# A nanobody against a putative pre-16S rRNA nuclease

The surface covered by this nanobody combined an exposed strand, an adjoining loop and neighboring helices of a putative pre-16S rRNA nuclease from the Parcubacteria group. All structures were modeled, and every statement about binding was a prediction drawn from the modeled interface rather than a measurement.

Target sequence: MKLLAIDWGEKRLGLAISQDEKWAFPWKVLEITGLTKAIEAISEIIEAEKIETLVIGLPIGLNGKDTEQTSRIREIVADLRNVLEVPVETVDERLTSEAAEKLNLESGKTKGPTDAVAAAQILETFLQQKNS

Starting nanobody: QVQLVESGGGLVQPGGSLRLSCAASGFTSSINQMAWFRQAPGKEREGVSWLKIDLGPTTYVDSVKDRFTISRHNANNTVYLQMNMLKPEDTAIYYCAALVKVLGGGPPFYIAYWGQGTQVTVSS

Backbone model:
Amino acid sequence: MKLLAIDWGEKRLGLAISQDEKWAFPWKVLEITGLTKAIEAISEIIEAEKIETLVIGLPIGLNGKDTEQTSRIREIVADLRNVLEVPVETVDERLTSEAAEKLNLESGKTKGPTDAVAAAQILETFLQQKNS
Amino acid sequence: QVQLVESGGGLVQPGGSLRLSCAASGFTSSINQMAWFRQAPGKEREGVSWLKIDLGPTTYVDSVKDRFTISRHNANNTVYLQMNMLKPEDTAIYYCAALVKVLGGGPPFYIAYWGQGTQVTVSS
Repeated sequence: MKLLAIDWGEKRLGLAISQDEKWAFPWKVLEITGLTKAIEAISEIIEAEKIETLVIGLPIGLNGKDTEQTSRIREIVADLRNVLEVPVETVDERLTSEAAEKLNLESGKTKGPTDAVAAAQILETFLQQKNS
Repeated sequence: QVQLVESGGGLVQPGGSLRLSCAASGFTSSINQMAWFRQAPGKEREGVSWLKIDLGPTTYVDSVKDRFTISRHNANNTVYLQMNMLKPEDTAIYYCAALVKVLGGGPPFYIAYWGQGTQVTVSS
């Protein structure tokens, strides 16, 4: 099953892809200028890459409560579910590894898209939950 | 502490072919995946093909599927990208990446090491 994971930021979307449900690949970053254009870009990717499931990180607060950002992302998920023909799943971002974020930032030699690495961690978390 | 050196870029006509090479050195036993990314002018860097070192499948984004082939030589840490039926939209700097997978009690994550890149230009 082909999966696309999104780390949904204010100005950029980090994208990760899995072709075989076993491995996440930090794929690319999209610069966004609004929700409508972001949904169009995601729809084009889903068709072009034959994505079968979309995974979105939910930035739930450390105390387990929704923040304003959490609520915004939940609304985006609802909009995507109304428009897209593929399932839209979510992952609680508190379940992603903080060690991965620290190591990526400290390397100093990684010149690749850090938002794509965050999306890969979201996707790895989803795959781990699905396969447990 | 992984070093990557790409080679094989150049100028080619539409429909032509190029073979890129990426030699990895340093702590290469820790590498989980090798990948090719590209960055076209004015665009963000994007992955186009990747493979898992331990006999995993080779993978491609659909836009290069059936035109590009990623491979690895068994005796060394050299990865190749055979690019056939090249189009002007394939023009980009191509980067080799090595992904090191880290297991730390939670979901695994990746650290990426990058080469300097090699220019591919597809033009008549």

The binder's framework and CDR2 lay against target Trp23 to Lys28, while CDR3 reached the helices bearing target Leu103 and Glu124. Numbering runs sequentially along each chain, without an antibody scheme. Each mutant was compared with the parent sequence, the best design up to that point.

## 1. Pro108Ser

Pro108 in CDR3 only grazed target Glu124 and Gln128. When it came to Pro108Ser, predicted binding stayed about where it was. Serine brushed target Gln121 and Glu124, apparently trading one marginal contact for another, and was not kept.

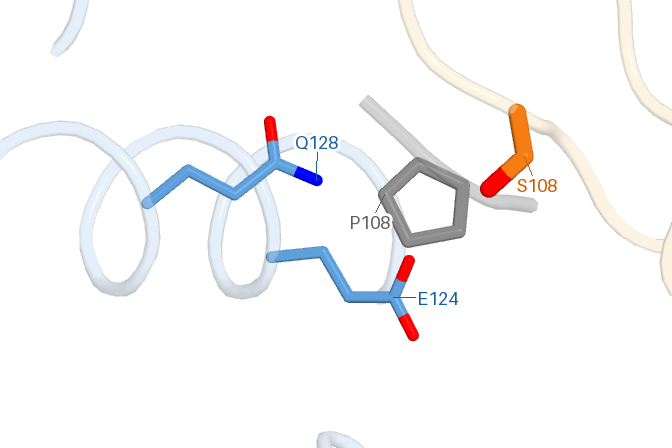
Pro108Ser near target Glu124 and Gln128, with the old side chain gray, the new one orange and target residues blue. In every panel, a dashed line is a polar contact in that particular model; the text counts only contacts that most of the models share.

## 2. Gly106Arg

Gly106 in CDR3 had no lasting contact with the target. Gly106Arg was expected to leave affinity essentially intact. Arginine found no steady partner either, which probably explained the indifference, and the parent sequence stood.

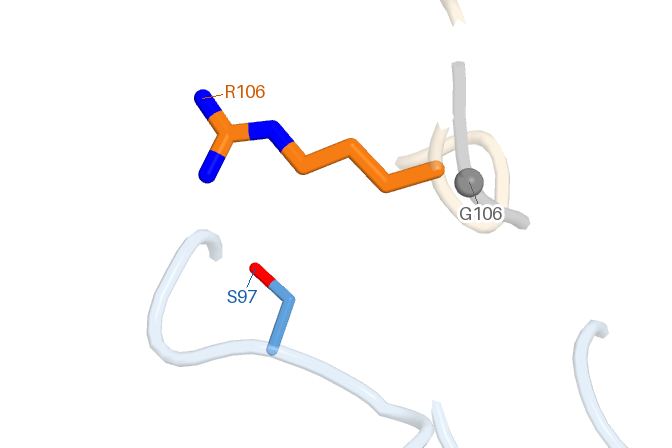
Gly106Arg near target Ser97.

## 3. Asn32Leu

Asn32 in CDR1 did not engage the target. When Asn32Leu was introduced, the modeled complex was about as tight as before. Leucine also stayed unengaged. Elsewhere, binder Asp62 lost its salt bridge to target Lys50 while other packing grew, and the edit was set aside.

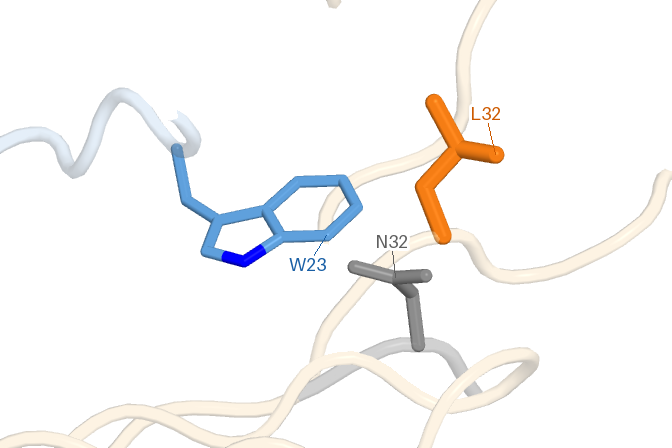
Asn32Leu near target Trp23.

## 4. Gly104Ser + Pro107Thr + Phe109Leu

Within CDR3, Gly104 had no steady partner, Pro107 rested on target Thr125, and Phe109 lay against target Ala100, Leu103 and Gln121. Upon these edits, the complex was predicted to form more readily, and the mutant became the parent sequence.

Leu109 settled on target Thr96, Ala99 and Leu103, Thr107 skimmed target Thr96, and Ser104 remained free. The loop may have fitted that helix better, although no single edit could be credited.

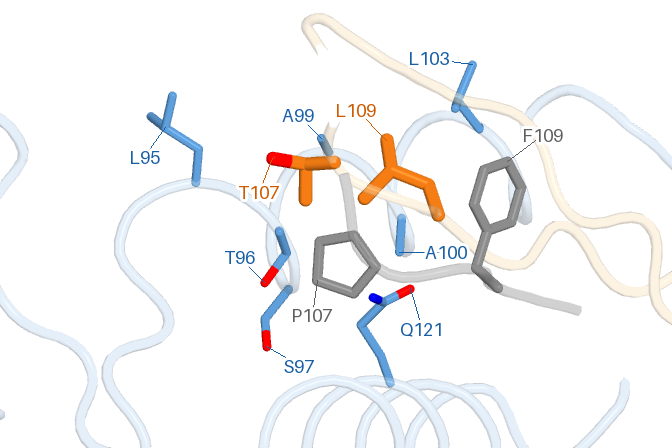
Pro107Thr + Phe109Leu among target Thr96, Ala99, Ala100, Leu103 and Gln121.

## 5. Ser29Phe

Ser29 in CDR1 lay away from the target. For the Ser29Phe variant, predicted binding persisted nearly unchanged. The ring seemed too distant to bury any target surface, and despite a new salt bridge between binder Glu44 and target Arg12, the edit was not retained.

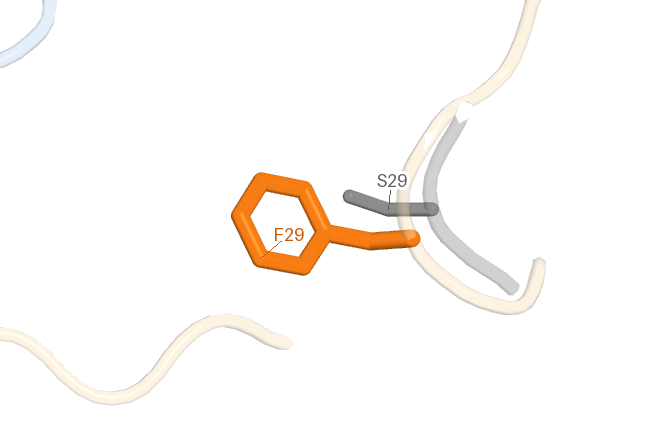
Ser29Phe, with no target residue close enough to be drawn.

## 6. Lys101Met

Lys101 in CDR3 formed a salt bridge with target Glu124. With Lys101Met, predicted binding got better, and the edit was carried forward.

Methionine made no steady contact, but binder Ser104, Thr107 and Leu109 gained packing on target Ala99, Thr96 and Ala100, respectively. The benefit may therefore have been indirect. An exposed salt bridge often contributes little, because both charges must shed water to pair.

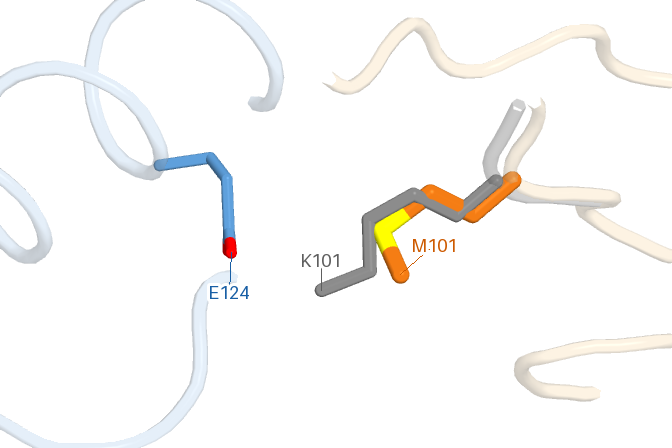
Lys101Met beside target Glu124.

## 7. Gln33Phe

Gln33 in CDR1 hydrogen-bonded to the backbone of target Ala24 and leaned on target Phe25. Gln33Phe was expected to lower affinity, and it was dropped. The ring touched target Trp23 and Phe25 but could not make the hydrogen bond, a loss that aromatic packing apparently failed to repay.

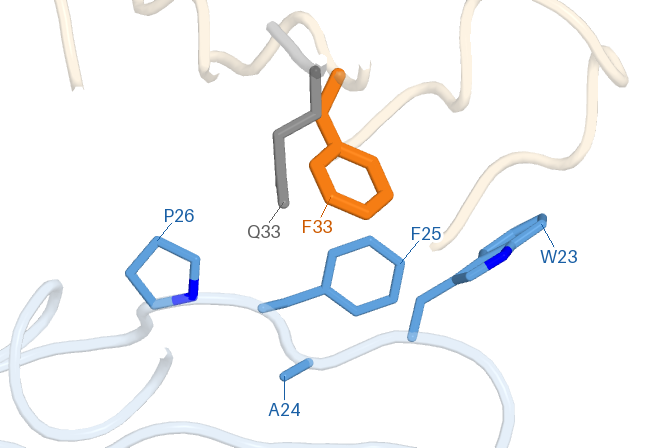
Gln33Phe beside target Trp23, Ala24 and Phe25.

## 8. Leu109Gln

Leu109 covered target Thr96, Ala99 and Ala100. When Leu109Gln was introduced, the modeled complex was weaker, so leucine stayed. Glutamine held only target Ala99, and binder Ser104 and Thr107 lost their hold on that residue. An amide probably suited this largely nonpolar patch poorly.

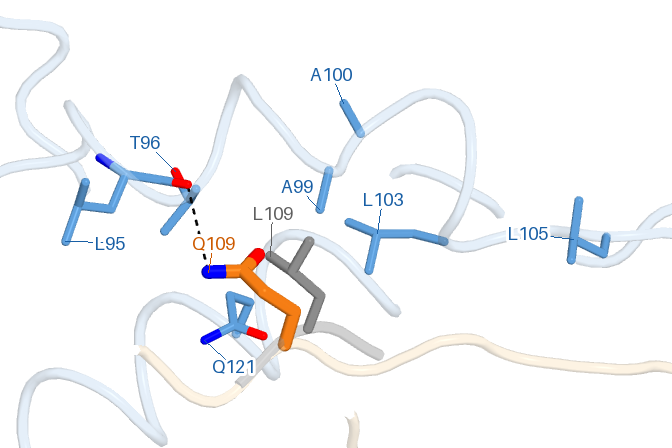
Leu109Gln near target Thr96, Ala99 and Ala100.

## 9. Trp50Val

Trp50 in CDR2 spanned target Phe25, Pro26 and Trp27 and hydrogen-bonded to the Pro26 backbone. Upon Trp50Val, the complex was predicted to form far less readily, and the edit was discarded.

Valine touched only target Trp23 and Phe25, while binder Lys52 and Thr59 slipped off that phenylalanine. A small side chain could presumably replace neither the indole's broad face nor its hydrogen bond.

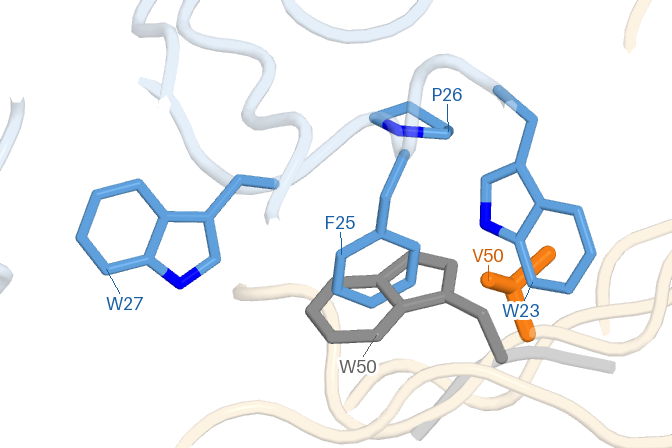
Trp50Val against target Trp23, Phe25, Pro26 and Trp27.

## 10. Ile111Gln

Ile111 in CDR3 rested on target Leu105. For the Ile111Gln variant, predicted binding remained much the same. Glutamine preserved the contact, suggesting that this position did not demand a nonpolar side chain. The parent sequence was unchanged.

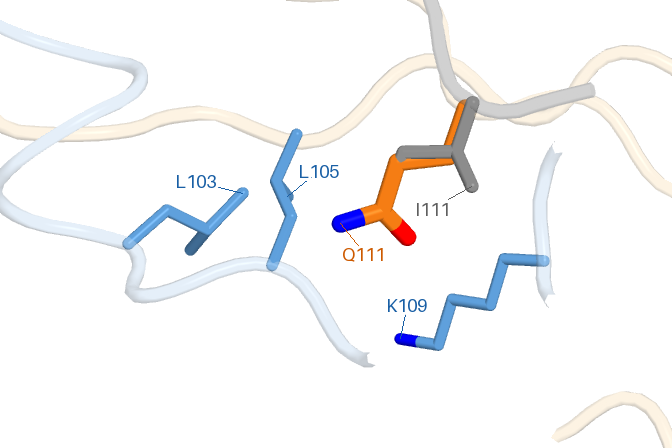
Ile111Gln near target Leu103 and Leu105.

## 11. Trp50Met

Trp50 lay along target Phe25 to Trp27, bonded to the strand's backbone. With Trp50Met, predicted binding got much worse, and tryptophan was retained. Methionine reached only target Phe25 and made no hydrogen bond, so a flexible hydrophobic chain appeared to be no substitute for the flat ring.

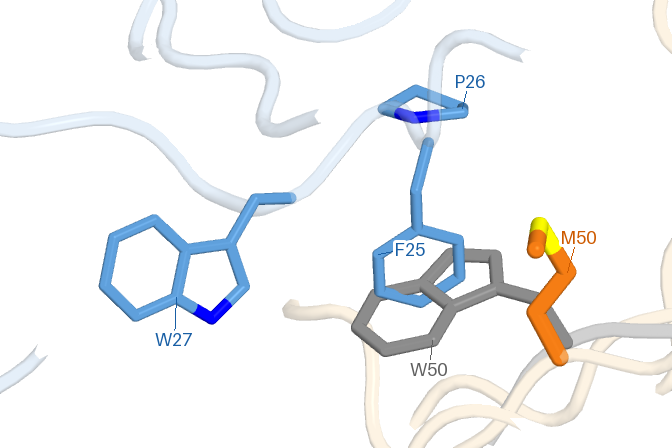
Trp50Met against target Phe25, Pro26 and Trp27.

## 12. Gln33Tyr

Gln33 touched target Phe25 and bonded to the Ala24 backbone. Gln33Tyr was expected to lower affinity sharply and was not adopted.

Like phenylalanine, tyrosine met target Trp23 and Phe25, and its hydroxyl did not restore the bond. Binder Trp50 also lost its packing on target Pro26, hinting that the bulkier ring disturbed its neighbor.

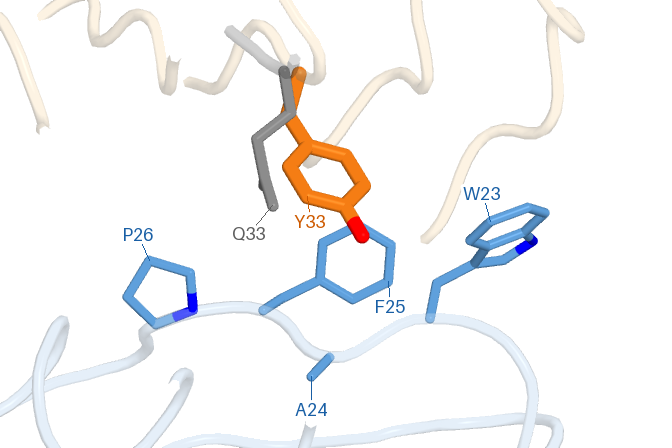
Gln33Tyr beside target Trp23, Ala24, Phe25 and Pro26.

## 13. Ser104Pro

Ser104 by now contacted target Ala99 and Leu103, with a hydrogen bond to the Ala99 backbone. When Ser104Pro was introduced, the modeled complex was scarcely different in strength. Proline kept only the packing on Ala99, so the bond seemed dispensable, or perhaps a stiffer loop compensated. Serine remained in the parent sequence.

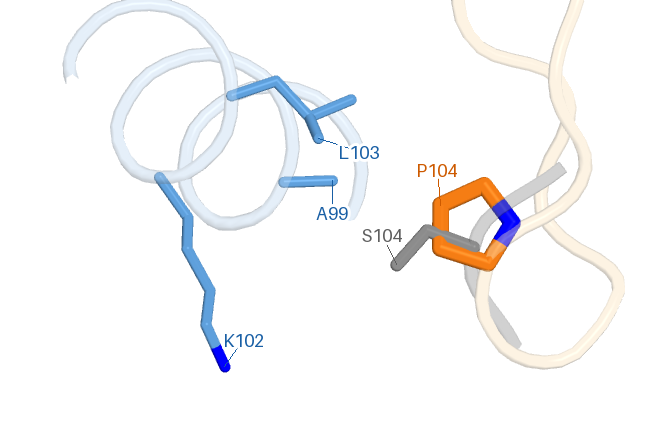
Ser104Pro near target Ala99, Lys102 and Leu103.

## 14. Trp50Asp + Pro108Gln + Ala112Thr

Trp50 covered the target strand, the backbone of Pro108 bonded to target Gln121, and Ala112 in CDR3 touched target Val117. Upon these edits, the complex was predicted to form far less readily, and none was kept.

The binder could not be placed reliably, so no new contacts could be read. A charge against the nonpolar strand was a plausible cause, given the other Trp50 mutants, but its effect was not isolated.

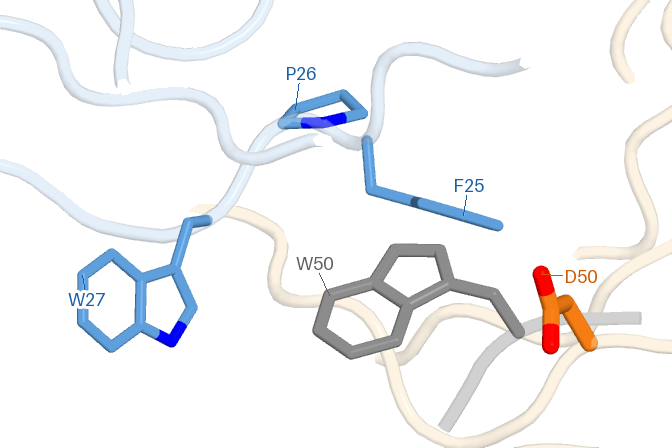
Trp50Asp by target Phe25, Pro26 and Trp27.

## 15. Trp50Ile

Trp50 supplied both packing and a hydrogen bond at target Phe25 to Trp27. For the Trp50Ile variant, predicted binding deteriorated steeply, leaving the parent sequence in place.

Isoleucine held only target Phe25, and the hydrogen bonds from binder Gln33 to target Ala24 and binder Tyr110 to target Glu124 disappeared. Hydrophobicity alone again seemed insufficient.

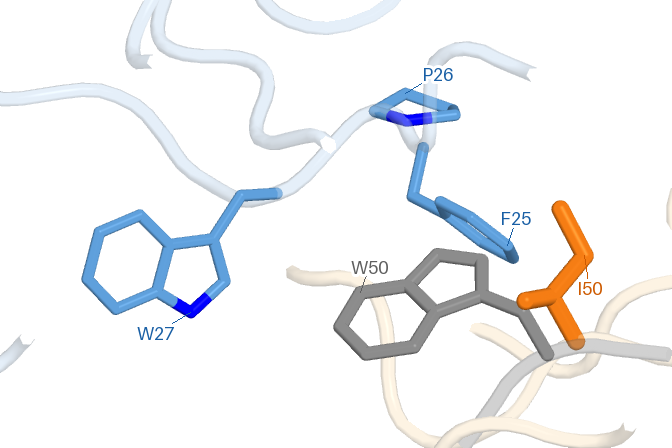
Trp50Ile against target Phe25, Pro26 and Trp27.

## 16. Leu109Arg

Leu109 sat on target Thr96, Ala99 and Ala100. With Leu109Arg, predicted binding got worse, and the edit was rejected. Arginine left the patch and merely grazed target Gln121, while binder Thr107 came off the helix. The patch probably offered a long, charged side chain no partner.

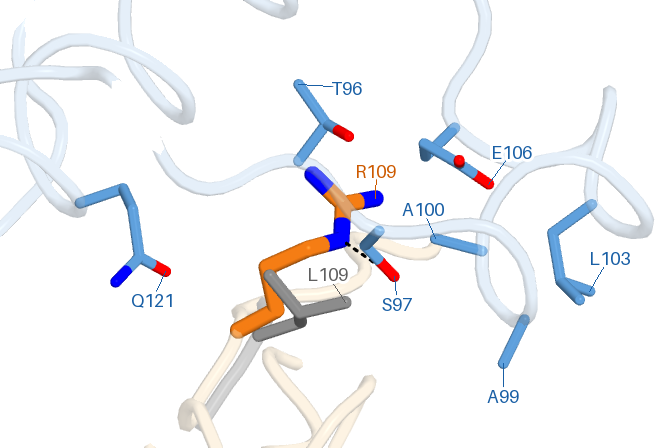
Leu109Arg near target Thr96, Ala99, Ala100 and Gln121.

## 17. Leu109Tyr

Leu109 occupied the helical patch at target Thr96, Ala99 and Ala100. Leu109Tyr was expected to lower affinity, so leucine was kept.

Tyrosine lay on target Ala99, Leu103 and Gln121, much as the original phenylalanine had, and binder Ser104 and Thr107 lost contacts with the helix. A compact aliphatic group apparently let the whole loop sit closer.

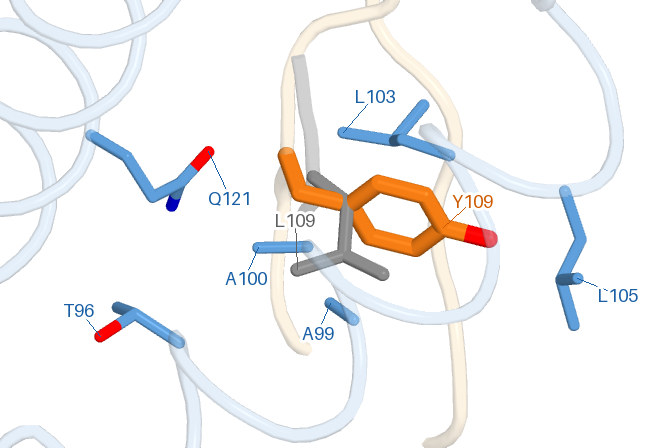
Leu109Tyr among target Ala99, Leu103 and Gln121.

## 18. Pro57Leu

Pro57 in CDR2 touched target Trp23. When Pro57Leu was introduced, the modeled complex was tighter, and the mutant became the parent sequence.

Leucine reached target Lys22 as well as Trp23, and binder Gln33, Trp50 and Thr59 also closed on that tryptophan. Fuller burial of its exposed ring was the likely reason.

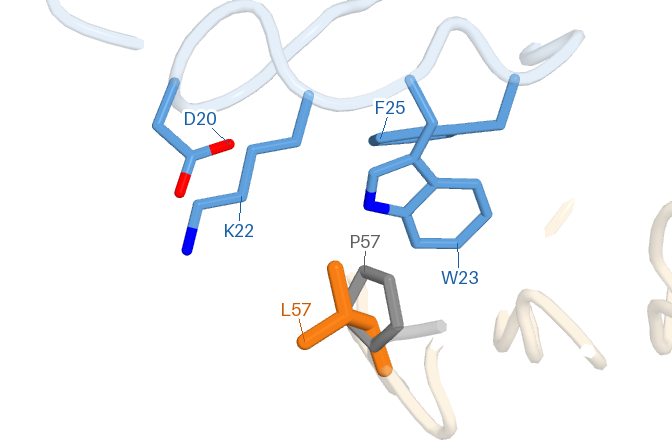
Pro57Leu against target Lys22 and Trp23.

## The resulting design

The best design carried Pro57Leu + Lys101Met + Gly104Ser + Pro107Thr + Phe109Leu. It was predicted to bind far better than the starting nanobody, with a confidently modeled interface.

Final nanobody: QVQLVESGGGLVQPGGSLRLSCAASGFTSSINQMAWFRQAPGKEREGVSWLKIDLGLTTYVDSVKDRFTISRHNANNTVYLQMNMLKPEDTAIYYCAALVMVLSGGTPLYIAYWGQGTQVTVSS

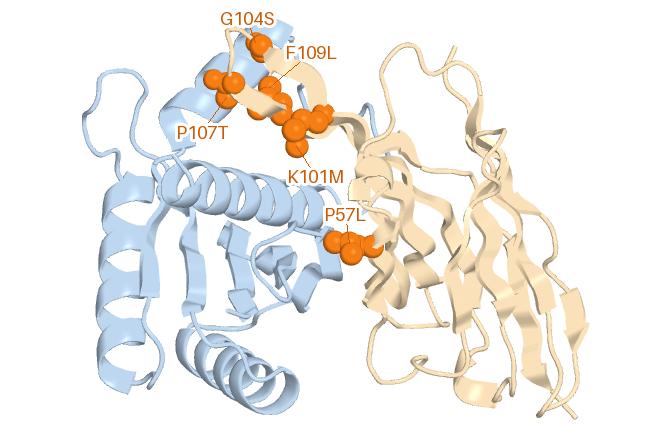
The final complex, with the target pale blue, the binder pale orange and side chains that differ from the start as orange spheres.

## What the predictions favored

At the aromatic stretch from target Trp23 to Trp27, the predictions favored side chains that combined packing with a hydrogen bond to the backbone: tryptophan at binder position 50 and glutamine at 33. Leucine at 57 helped enclose target Trp23, and binder Gly47 paired with the strand backbone throughout the first and final designs.

On the helices, they favored leucine at binder position 109, over target Thr96, Ala99 and Ala100. Methionine was preferred to lysine at 101 and, in the final model, lay against target Glu124 alongside binder Tyr110, which was never varied. Binder positions 29, 32, 104, 106, 108 and 111 tolerated the single edits tried without predicted gain.

The choices to avoid were aliphatic replacements for binder Trp50, aromatic rings at 33, and polar, charged or bulky side chains at 109.